# Mutational analysis of a nanobody against a PqqD family protein

The site on this PqqD family protein from Pseudomonadota poses a mixed chemical problem. Its strands and helices expose hydrophobic side chains among charged and polar groups, so a binder must cover greasy surface while accommodating neighbours that need water or a hydrogen-bonding partner. The binder is a 124-residue nanobody (VHH). All structures and binding effects described here are computed, and none is measured.

Target sequence: MSFDRIRRAFADGRLTANPLDDGSGVVLDTAGERLLTMNATGMALVQAIEAGTTDEAALTEVLTSRFEVDQERALADLRQFVERLVEALN

Starting nanobody: QVQLVESGGSLVQPGGSLRLSCAASGRISSDYLVGWFRQAPGKEREFVAAIILRDNRTNYADSAKGRFTLSRDNTKNTVYLQMNSLKPDDTAVYYCAAVEHGPSDMISEGETYWGQGTQVTVSS

Predicted structure:
């Protein structure tokens, strides 16, 4: 499952999340020697996944409860985020 | 296109200080984040500190807080890392990196520019 793959990548140190003062952040991809930059919405998802939230509905609620976005848009954003992050792991 | 050159790495005794420089050739716009990372032998590269050039906001790894300070000189296109109270565990190759910091996307994969690294060794 893609969410579990992302969570394991953080747990294994393949990806390391580094928040900045404004809620945005930088994720270091240690195998690819690359930086992925994220806005506050993306960092909220990373932090939730690192904390063990890997359920799509729960992650969608992270977006709708913290940001001004409806459920349909939040689900679409989450899926696009996961797709891009999984592609970076490949 | 950006090229980064680190300098200032040296052998120092525990408790000593060093100032590392990251000089950029070419233009680094305010849309960039510049960060310092380090890699000790047998370990993965890890975050040390970063600065967003648009507004000089910074963050530091827990291992660096209170001991390391970022600054920059816009006239020289250079970011500095002042490292105080150095410990043997700080021994590593220190790398400077630059990447565009895009504000609108949840995730951005802009090209990452890395320097060649500068060796810092803290040993008695």
């Amino acid at each position: 499952m893609s969410f579990d793959r992302i969570r394991r990548a953080f747990a294994d140190g393949r990806l390391t999340a580094n928040p900045l003062d404004d809620g945005s952040g930088v994720v270091l991809d240690t195998a690819g020697e690359r930086l992925l930059t994220m806005n506050a919405t993306g960092m909220a998802l990373v932090q939730a996944i690192e904390a063990g939230t890997t359920d799509e509905a729960a992650l969608t609620e992270v977006l709708t409860s913290r940001f001004e976005v409806d459920q349909e848009r939040a689900l679409a954003d989450l899926r696009q985020f996961v797709e891009r992050l999984v592609e970076a792991l490949n | 296109q950006v090229q980064l050159v680190e300098s200032g790495g040296s052998l120092v005794q525990p408790g000593g200080s060093l100032r590392l420089s990251c000089a950029a050739s070419g233009r680094i716009s305010s849309d960039y984040l510049v960060g310092w990372f380090r890699q000790a032998p047998g370990k993965e590269r890890e975050f040390v500190a970063a600065i967003i050039l648009r507004d000089n906001r910074t963050n530091y790894a827990d291992s660096a807080k209170g001991r390391f300070t970022l600054s920059r000189d816009n006239t020289k296109n250079t970011v500095y890392l002042q490292m105080n109270s150095l410990k043997p565990d700080d021994t590593a190759v220190y790398y400077c990196a630059a990447v565009e910091h895009g504000p609108s996307d949840m995730i951005s994969e802009g090209e990452t520019y890395w320097g060649q690294g500068t060796q810092v060794t803290v040993s008695s």

Residues are numbered sequentially along each chain, without an antibody numbering scheme. Mutations are always in the nanobody, and each variant is built on and compared with the reference, the best design up to that point.

## 1. Ala50, Gly102, Gly110 and Thr112

Changing Ala50 to Gln in CDR2, with Gly102 to Met, Gly110 to Asn and Thr112 to Gly in CDR3, is predicted to diminish binding. Gln50 gains contact with target Leu20, but none of the new CDR3 residues engages the target consistently. Gly112 gives up both threonine's packing against target Leu35 and its hydrogen bond to that residue's backbone. This loss may contribute, although the mutations are not separated. The starting design remains the reference.

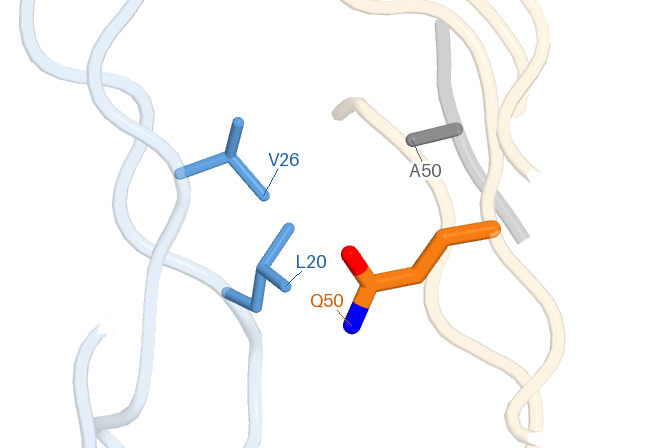
Ala50 to Gln near target Leu20 and Val26, with the old side chain in gray, the new one in orange and target residues in blue. Only one of the repeated predictions is pictured each time, with dashes for its possible hydrogen bonds; some don't hold up in repeat predictions, and the text doesn't count them.

## 2. Ser104

With Ser104 to Asn in CDR3, predicted binding is essentially unchanged. Serine only grazes target Asn39, whereas the variant forms a backbone-mediated hydrogen bond with it. Nanobody His101 meanwhile loses its packing against target Thr37, which may offset the gain. The mutation is not retained.

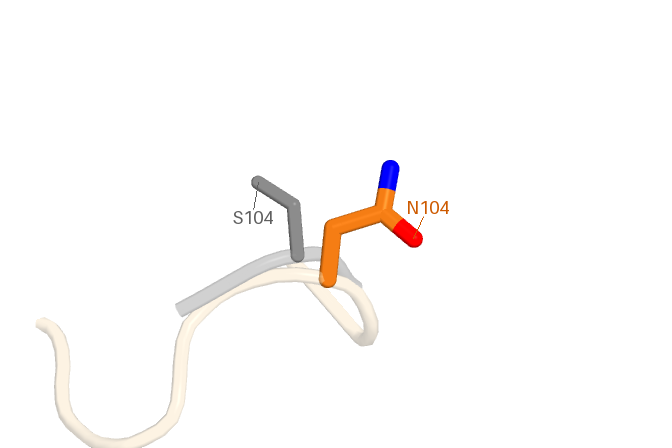
Ser104 to Asn, with no target residue close enough to be drawn.

## 3. Thr112

Thr112 to Ala in CDR3 is predicted to boost binding. Alanine keeps the contact with target Leu35 but cannot make threonine's hydrogen bond, so the local change does not explain the gain. Adjustments elsewhere may matter: nanobody Arg45 meets target Leu28, His101 hydrogen-bonds to target Asp22, and Pro103 replaces His101 against target Thr37. This variant becomes the reference.

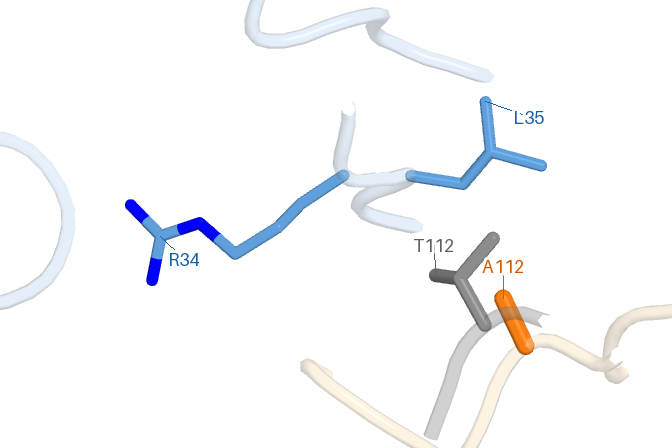
Thr112 to Ala beside target Arg34 and Leu35.

## 4. Ser104, Ser108, Glu109 and Ala112

Combining Ser104 to Asn, Ser108 to Val, Glu109 to Val and Ala112 to Thr, all in CDR3, makes predicted binding stronger. Val109 gives up glutamate's salt bridge with target Arg34, keeps target Leu36 and adds target Ala88, a plausible fit for a compact nonpolar side chain. Val108 preserves the main-chain hydrogen bond with target Thr37, the restored Thr112 again bonds to the target Leu35 backbone, and Asn104 has little contact.

Nanobody Glu100 and Pro103 also gain backbone-mediated hydrogen bonds with target Thr37 and Asn39, respectively. No single mutation can be credited, and the whole set passes into the new reference.

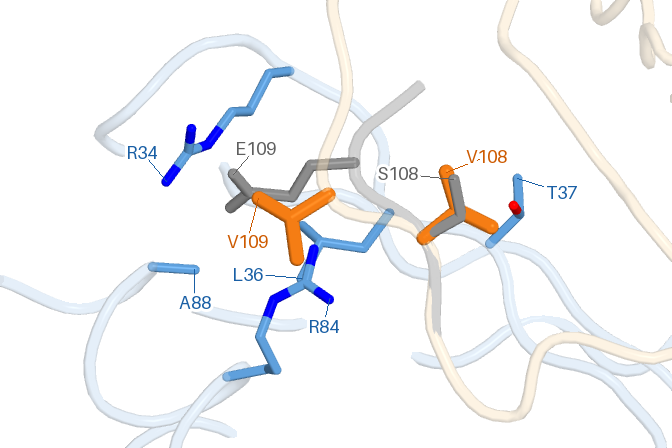
Glu109 to Val and Ser108 to Val with target Arg34, Leu36, Thr37, Arg84 and Ala88.

## 5. Leu33, Ile52, Ala97 and Val108

Leu33 to Thr in CDR1 and Ile52 to Val in CDR2, with Ala97 to Pro and Val108 to His in CDR3, are predicted to diminish binding sharply. The shorter residues at 33 and 52 largely withdraw from target Val26 and Leu20. Pro97 reaches target Leu35, but nanobody Trp114 loses it. His108 keeps the main-chain bond with target Thr37, while the bonds from nanobody Glu100 and Pro103 disappear. Poorer hydrophobic coverage and a disturbed CDR3 may both contribute, and the variant is dropped.

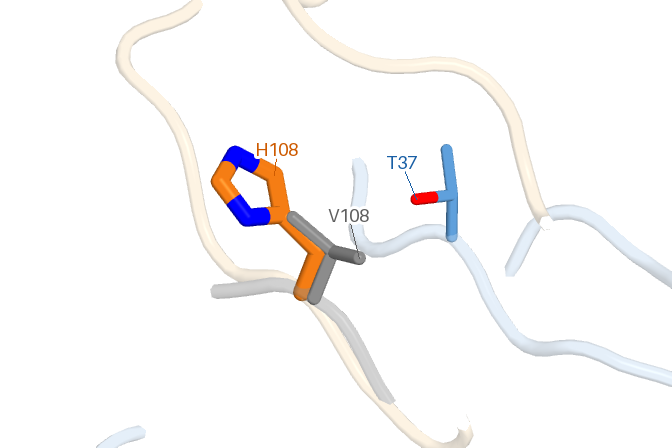
Val108 to His beside target Thr37.

## 6. Asp105

Asp105 to Glu in CDR3 leaves predicted binding about the same. Both residues make the same backbone-mediated hydrogen bonds with target Asn39, which suggests that side-chain length matters little here. The reference keeps Asp105.

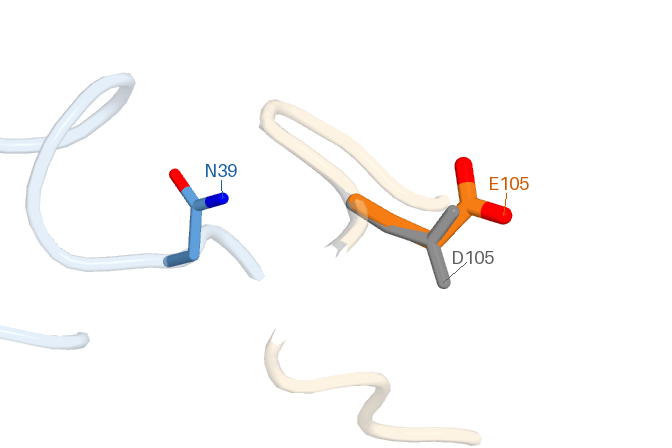
Asp105 to Glu beside target Asn39.

## 7. Thr58, Asn59, Asp105 and Thr112

For Thr58 to Val and Asn59 to Thr in CDR2, with Asp105 to Met and Thr112 to Ser in CDR3, predicted binding hardly shifts. Position 58 stays peripheral. Thr59 still touches target Leu20, and its hydrogen bond moves from the backbone of target Pro19 to that of Asp21. Met105 retains main-chain pairing with target Asn39, and the Ser112 hydroxyl preserves the bond to target Leu35. These largely equivalent contacts fit the neutral result, and none of the mutations is kept.

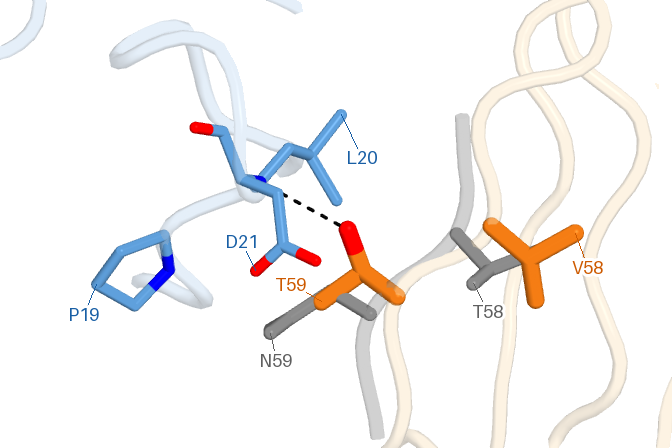
Asn59 to Thr and Thr58 to Val near target Pro19, Leu20 and Asp21.

## 8. Asp105

Asp105 to Ser in CDR3 has no appreciable effect on predicted binding. The hydrogen bonds with target Asn39 survive removal of the carboxylate, so the negative charge appears dispensable and the main chain seems to do the work. The reference is unchanged.

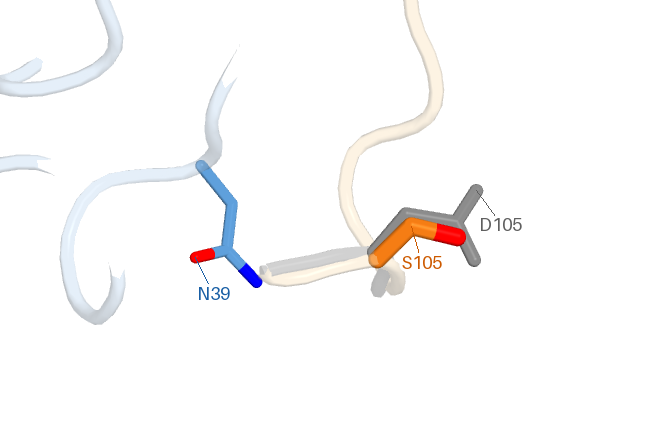
Asp105 to Ser beside target Asn39.

## 9. Met106

Predicted binding is far weaker with Met106 to Lys in CDR3. Methionine lies among target Thr41, Gly42, Leu45, Asp77 and Phe81, in a largely nonpolar pocket formed by helices. Lysine keeps the main-chain bond with target Asn39 and forms a salt bridge with Asp77, but loses Gly42, Leu45 and Phe81. The ion pair apparently cannot repay the lost hydrophobic packing and the cost of partly desolvating a charge. Met106 stays.

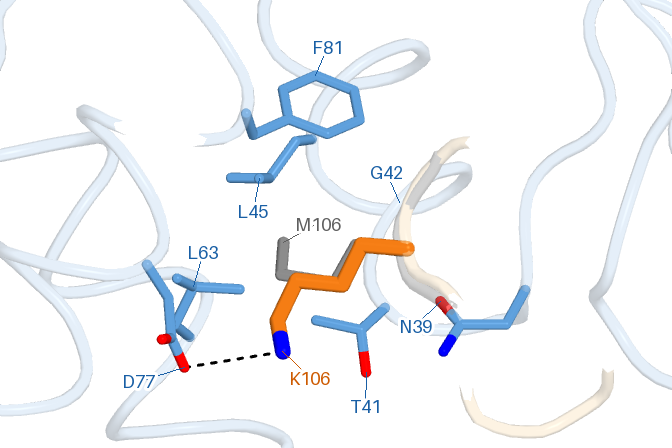
Met106 to Lys among target Asn39, Thr41, Gly42, Leu45, Asp77 and Phe81.

## 10. Leu33

Leu33 to Ile in CDR1 is predicted to leave binding much as it is. Isoleucine maintains contact with target Val26 and adds target Leu20, so this patch seems to accept either aliphatic isomer. Nearby, nanobody Arg57 loses its salt bridge with target Asp22, possibly cancelling a small gain. The reference retains leucine.

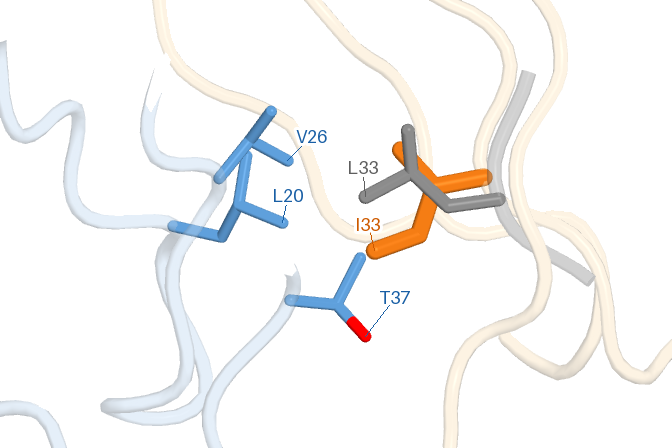
Leu33 to Ile near target Leu20, Val26 and Thr37.

## 11. Val109

Val109 to Tyr in CDR3 gives weaker predicted binding. Tyrosine keeps valine's contacts with target Leu36 and Ala88 and extends to target Arg34, with which nanobody Gly110 gains a backbone-mediated hydrogen bond. The added contacts do not account for the decline, though the bulky ring may be harder to seat between strand and helix. Valine is kept.

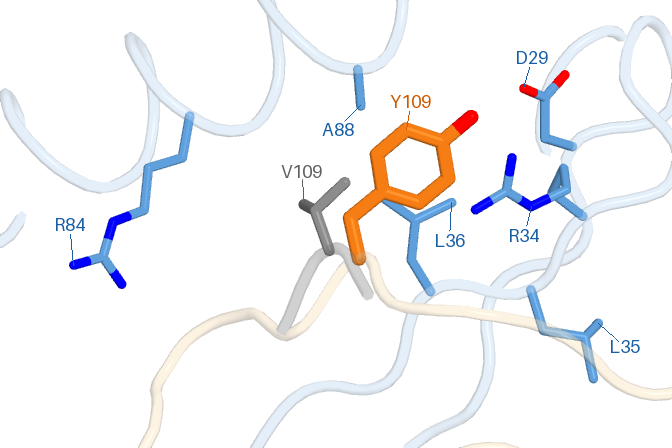
Val109 to Tyr among target Arg34, Leu36, Arg84 and Ala88.

## 12. Asn104, Asp105, Met106 and Val109

The CDR3 combination of Asn104 to Gln, Asp105 to His, Met106 to Tyr and Val109 to Tyr is predicted to diminish binding greatly. Contacts at 104 and 105 are unchanged. Tyr106 reaches target Leu63 and hydrogen-bonds to target Asp77 but loses target Gly42, suggesting a different fit in the pocket. Tyr109 bonds to target Arg34 and leaves target Leu36. Since Tyr109 is unfavorable alone, the decline cannot be assigned solely to Tyr106. The reference stands.

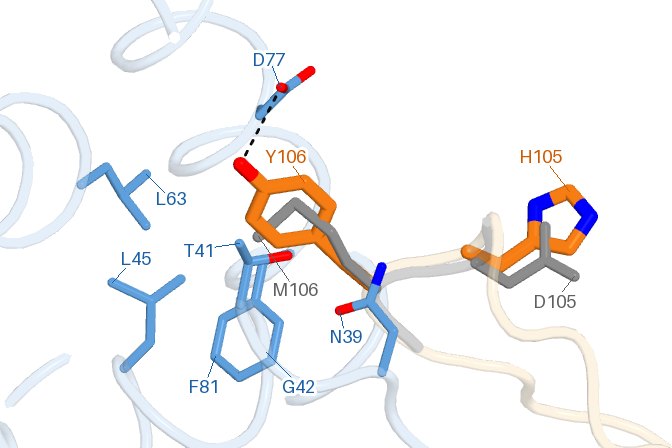
Met106 to Tyr and Asp105 to His with target Asn39, Gly42, Leu45, Leu63, Asp77 and Phe81.

## 13. Thr58

Thr58 to Pro in CDR2 is predicted to boost binding. Both residues only brush target Asp21. Nanobody Arg57 loses its salt bridge with target Asp22, and nanobody Asp55 moves near that same negative charge, so the contacts offer no explanation. Proline may help by restricting the local backbone. Pro58 enters the reference.

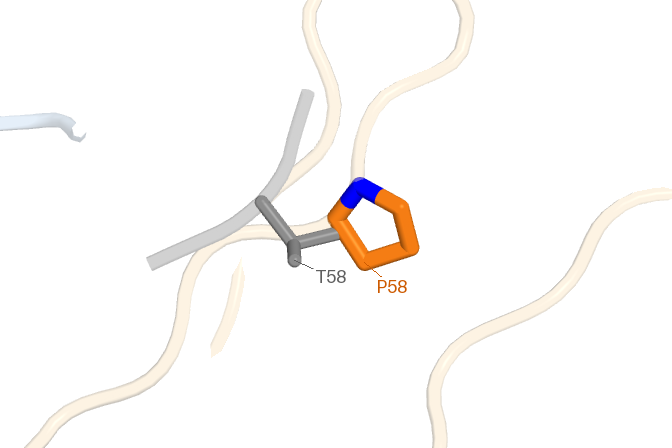
Thr58 to Pro, with no target residue near enough to appear.

## 14. Arg57, Val99, Asp105 and Met106

With Arg57 to Ser in CDR2 and Val99 to Tyr, Asp105 to His and Met106 to Ile in CDR3, predicted binding is much weaker. Arg57 has little contact to lose, Tyr99 still covers target Leu35 and Thr37, and His105 keeps the bonds with target Asn39. The shorter, branched Ile106 no longer reaches target Leu45, and nanobody Phe47 parts from target Val26. Incomplete filling of the pocket is a plausible cause but is not isolated. The variant is set aside.

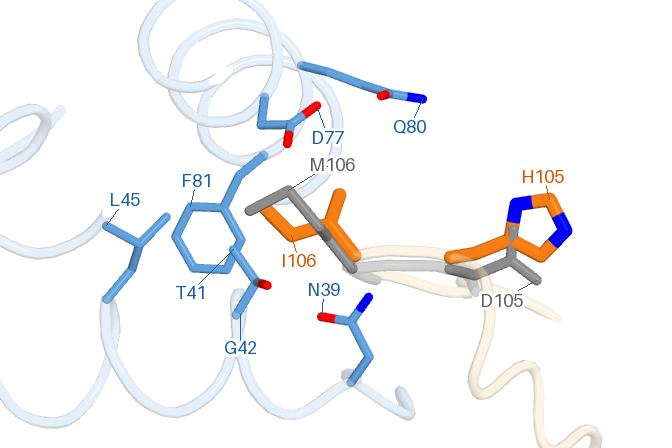
Met106 to Ile and Asp105 to His with target Asn39, Thr41, Gly42, Leu45, Asp77 and Phe81.

## 15. Leu33, Pro58, Asn59 and Thr112

Leu33 to Asp in CDR1, Pro58 to Phe and Asn59 to Ser in CDR2, and Thr112 to Phe in CDR3 together make predicted binding far weaker. The complex cannot be modelled reliably, so the new contacts are unknown. On chemical grounds, Asp33 would bring a charge near target Leu20 and Val26, while Phe112 would replace a hydroxyl bonded to target Leu35 with a large ring. Nothing is carried forward.

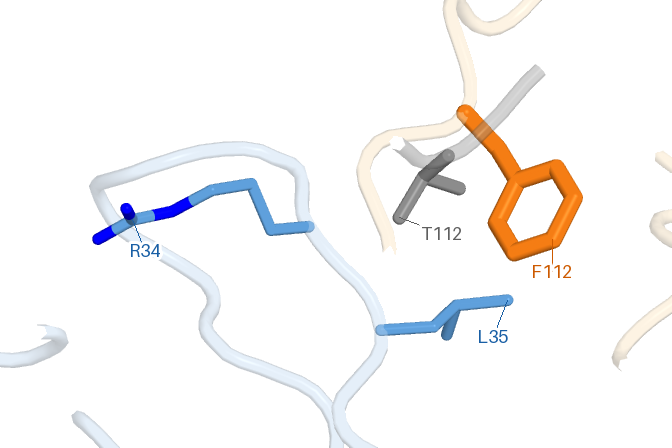
Thr112 to Phe near target Arg34 and Leu35.

## 16. Ala97

Ala97 to Leu, at the base of CDR3, makes little difference to predicted binding. Leucine packs against target Leu35, which alanine scarcely reaches, but nanobody Trp114 loses that contact. The larger side chain appears to redistribute packing without improving it. Ala97 remains.

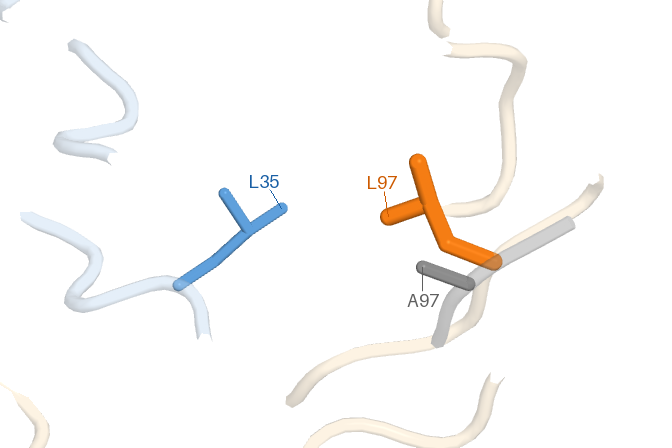
Ala97 to Leu beside target Leu35.

## 17. Asp55

After Asp55 to Ala in CDR2, predicted binding is about level with the reference. The mutation removes a negative charge near target Asp22, and alanine makes no lasting contact. Any repulsion is probably mild, perhaps because water screens it. The reference keeps Asp55.

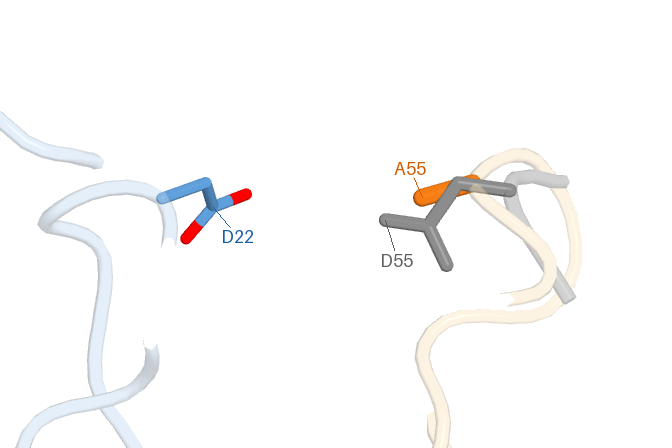
Asp55 to Ala near target Asp22.

## 18. Leu33, Asp105, Val108 and Val109

Leu33 to Trp in CDR1, with Asp105 to Tyr, Val108 to Tyr and Val109 to Leu in CDR3, is predicted to diminish binding substantially. Trp33 spreads across target Leu20, Val26 and Leu35, and both tyrosines keep their main-chain bonds. However, Leu109 loses target Ala88, and nanobody Glu100 and His101 lose their hydrogen bonds with target Thr37 and Ser24. The combined bulk may displace CDR3, and the variant is not adopted.

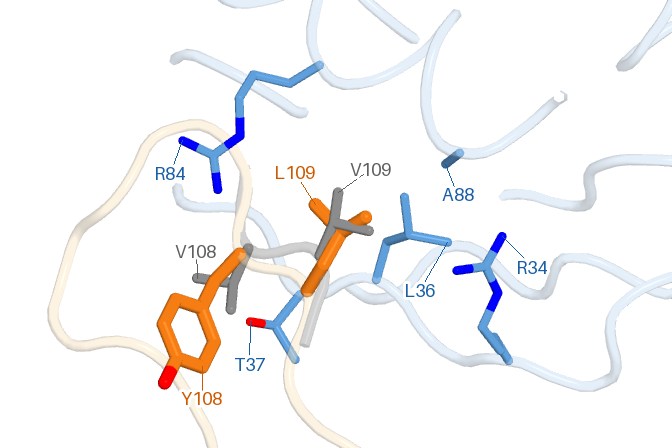
Val109 to Leu and Val108 to Tyr with target Arg34, Leu36, Thr37, Arg84 and Ala88.

## The resulting design

Variant 13 is the best overall, with a confidently modelled interface and far stronger predicted binding than the start. Its net mutations are Thr58 to Pro, Ser104 to Asn, Ser108 to Val and Glu109 to Val.

Final nanobody: QVQLVESGGSLVQPGGSLRLSCAASGRISSDYLVGWFRQAPGKEREFVAAIILRDNRPNYADSAKGRFTLSRDNTKNTVYLQMNSLKPDDTAVYYCAAVEHGPNDMIVVGETYWGQGTQVTVSS

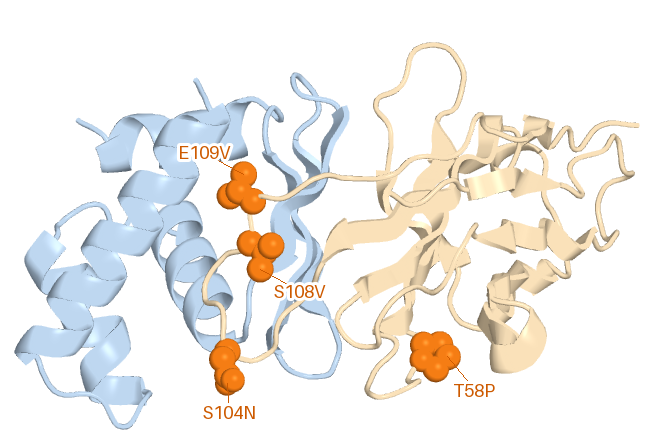
The whole final complex, with the target in pale blue, the nanobody in pale orange and side chains that differ from the start as orange spheres.

## What the target asks of a binder

The predictions favor a CDR3 that pairs its main chain with target Thr37 and Asn39, through positions 105, 106 and 108, while placing nonpolar side chains against the helices. Methionine is preferred at 106, where it reaches target Leu45 and Phe81. Its neighbour Ile107, never varied, covers target Met38, Phe81, Arg84 and Leu85. Compact valine suits 109, against target Leu36 and Ala88. Position 105 tolerates acidic or small polar side chains, and 112 accommodates alanine, serine or threonine.

Nanobody Phe37, Phe47, Ile52, Val99 and Trp114 provide hydrophobic cover for the target strands, and leucine or isoleucine serves at 33. Proline is favored at 58 despite minimal contact.

The predictions argue against lysine at 106 and tyrosine at 109 and, less directly, against other replacements of Met106, shortening residues 33 and 52, or adding several bulky side chains together. A new salt bridge or extra contact does not by itself strengthen predicted binding, particularly when it displaces hydrophobic packing.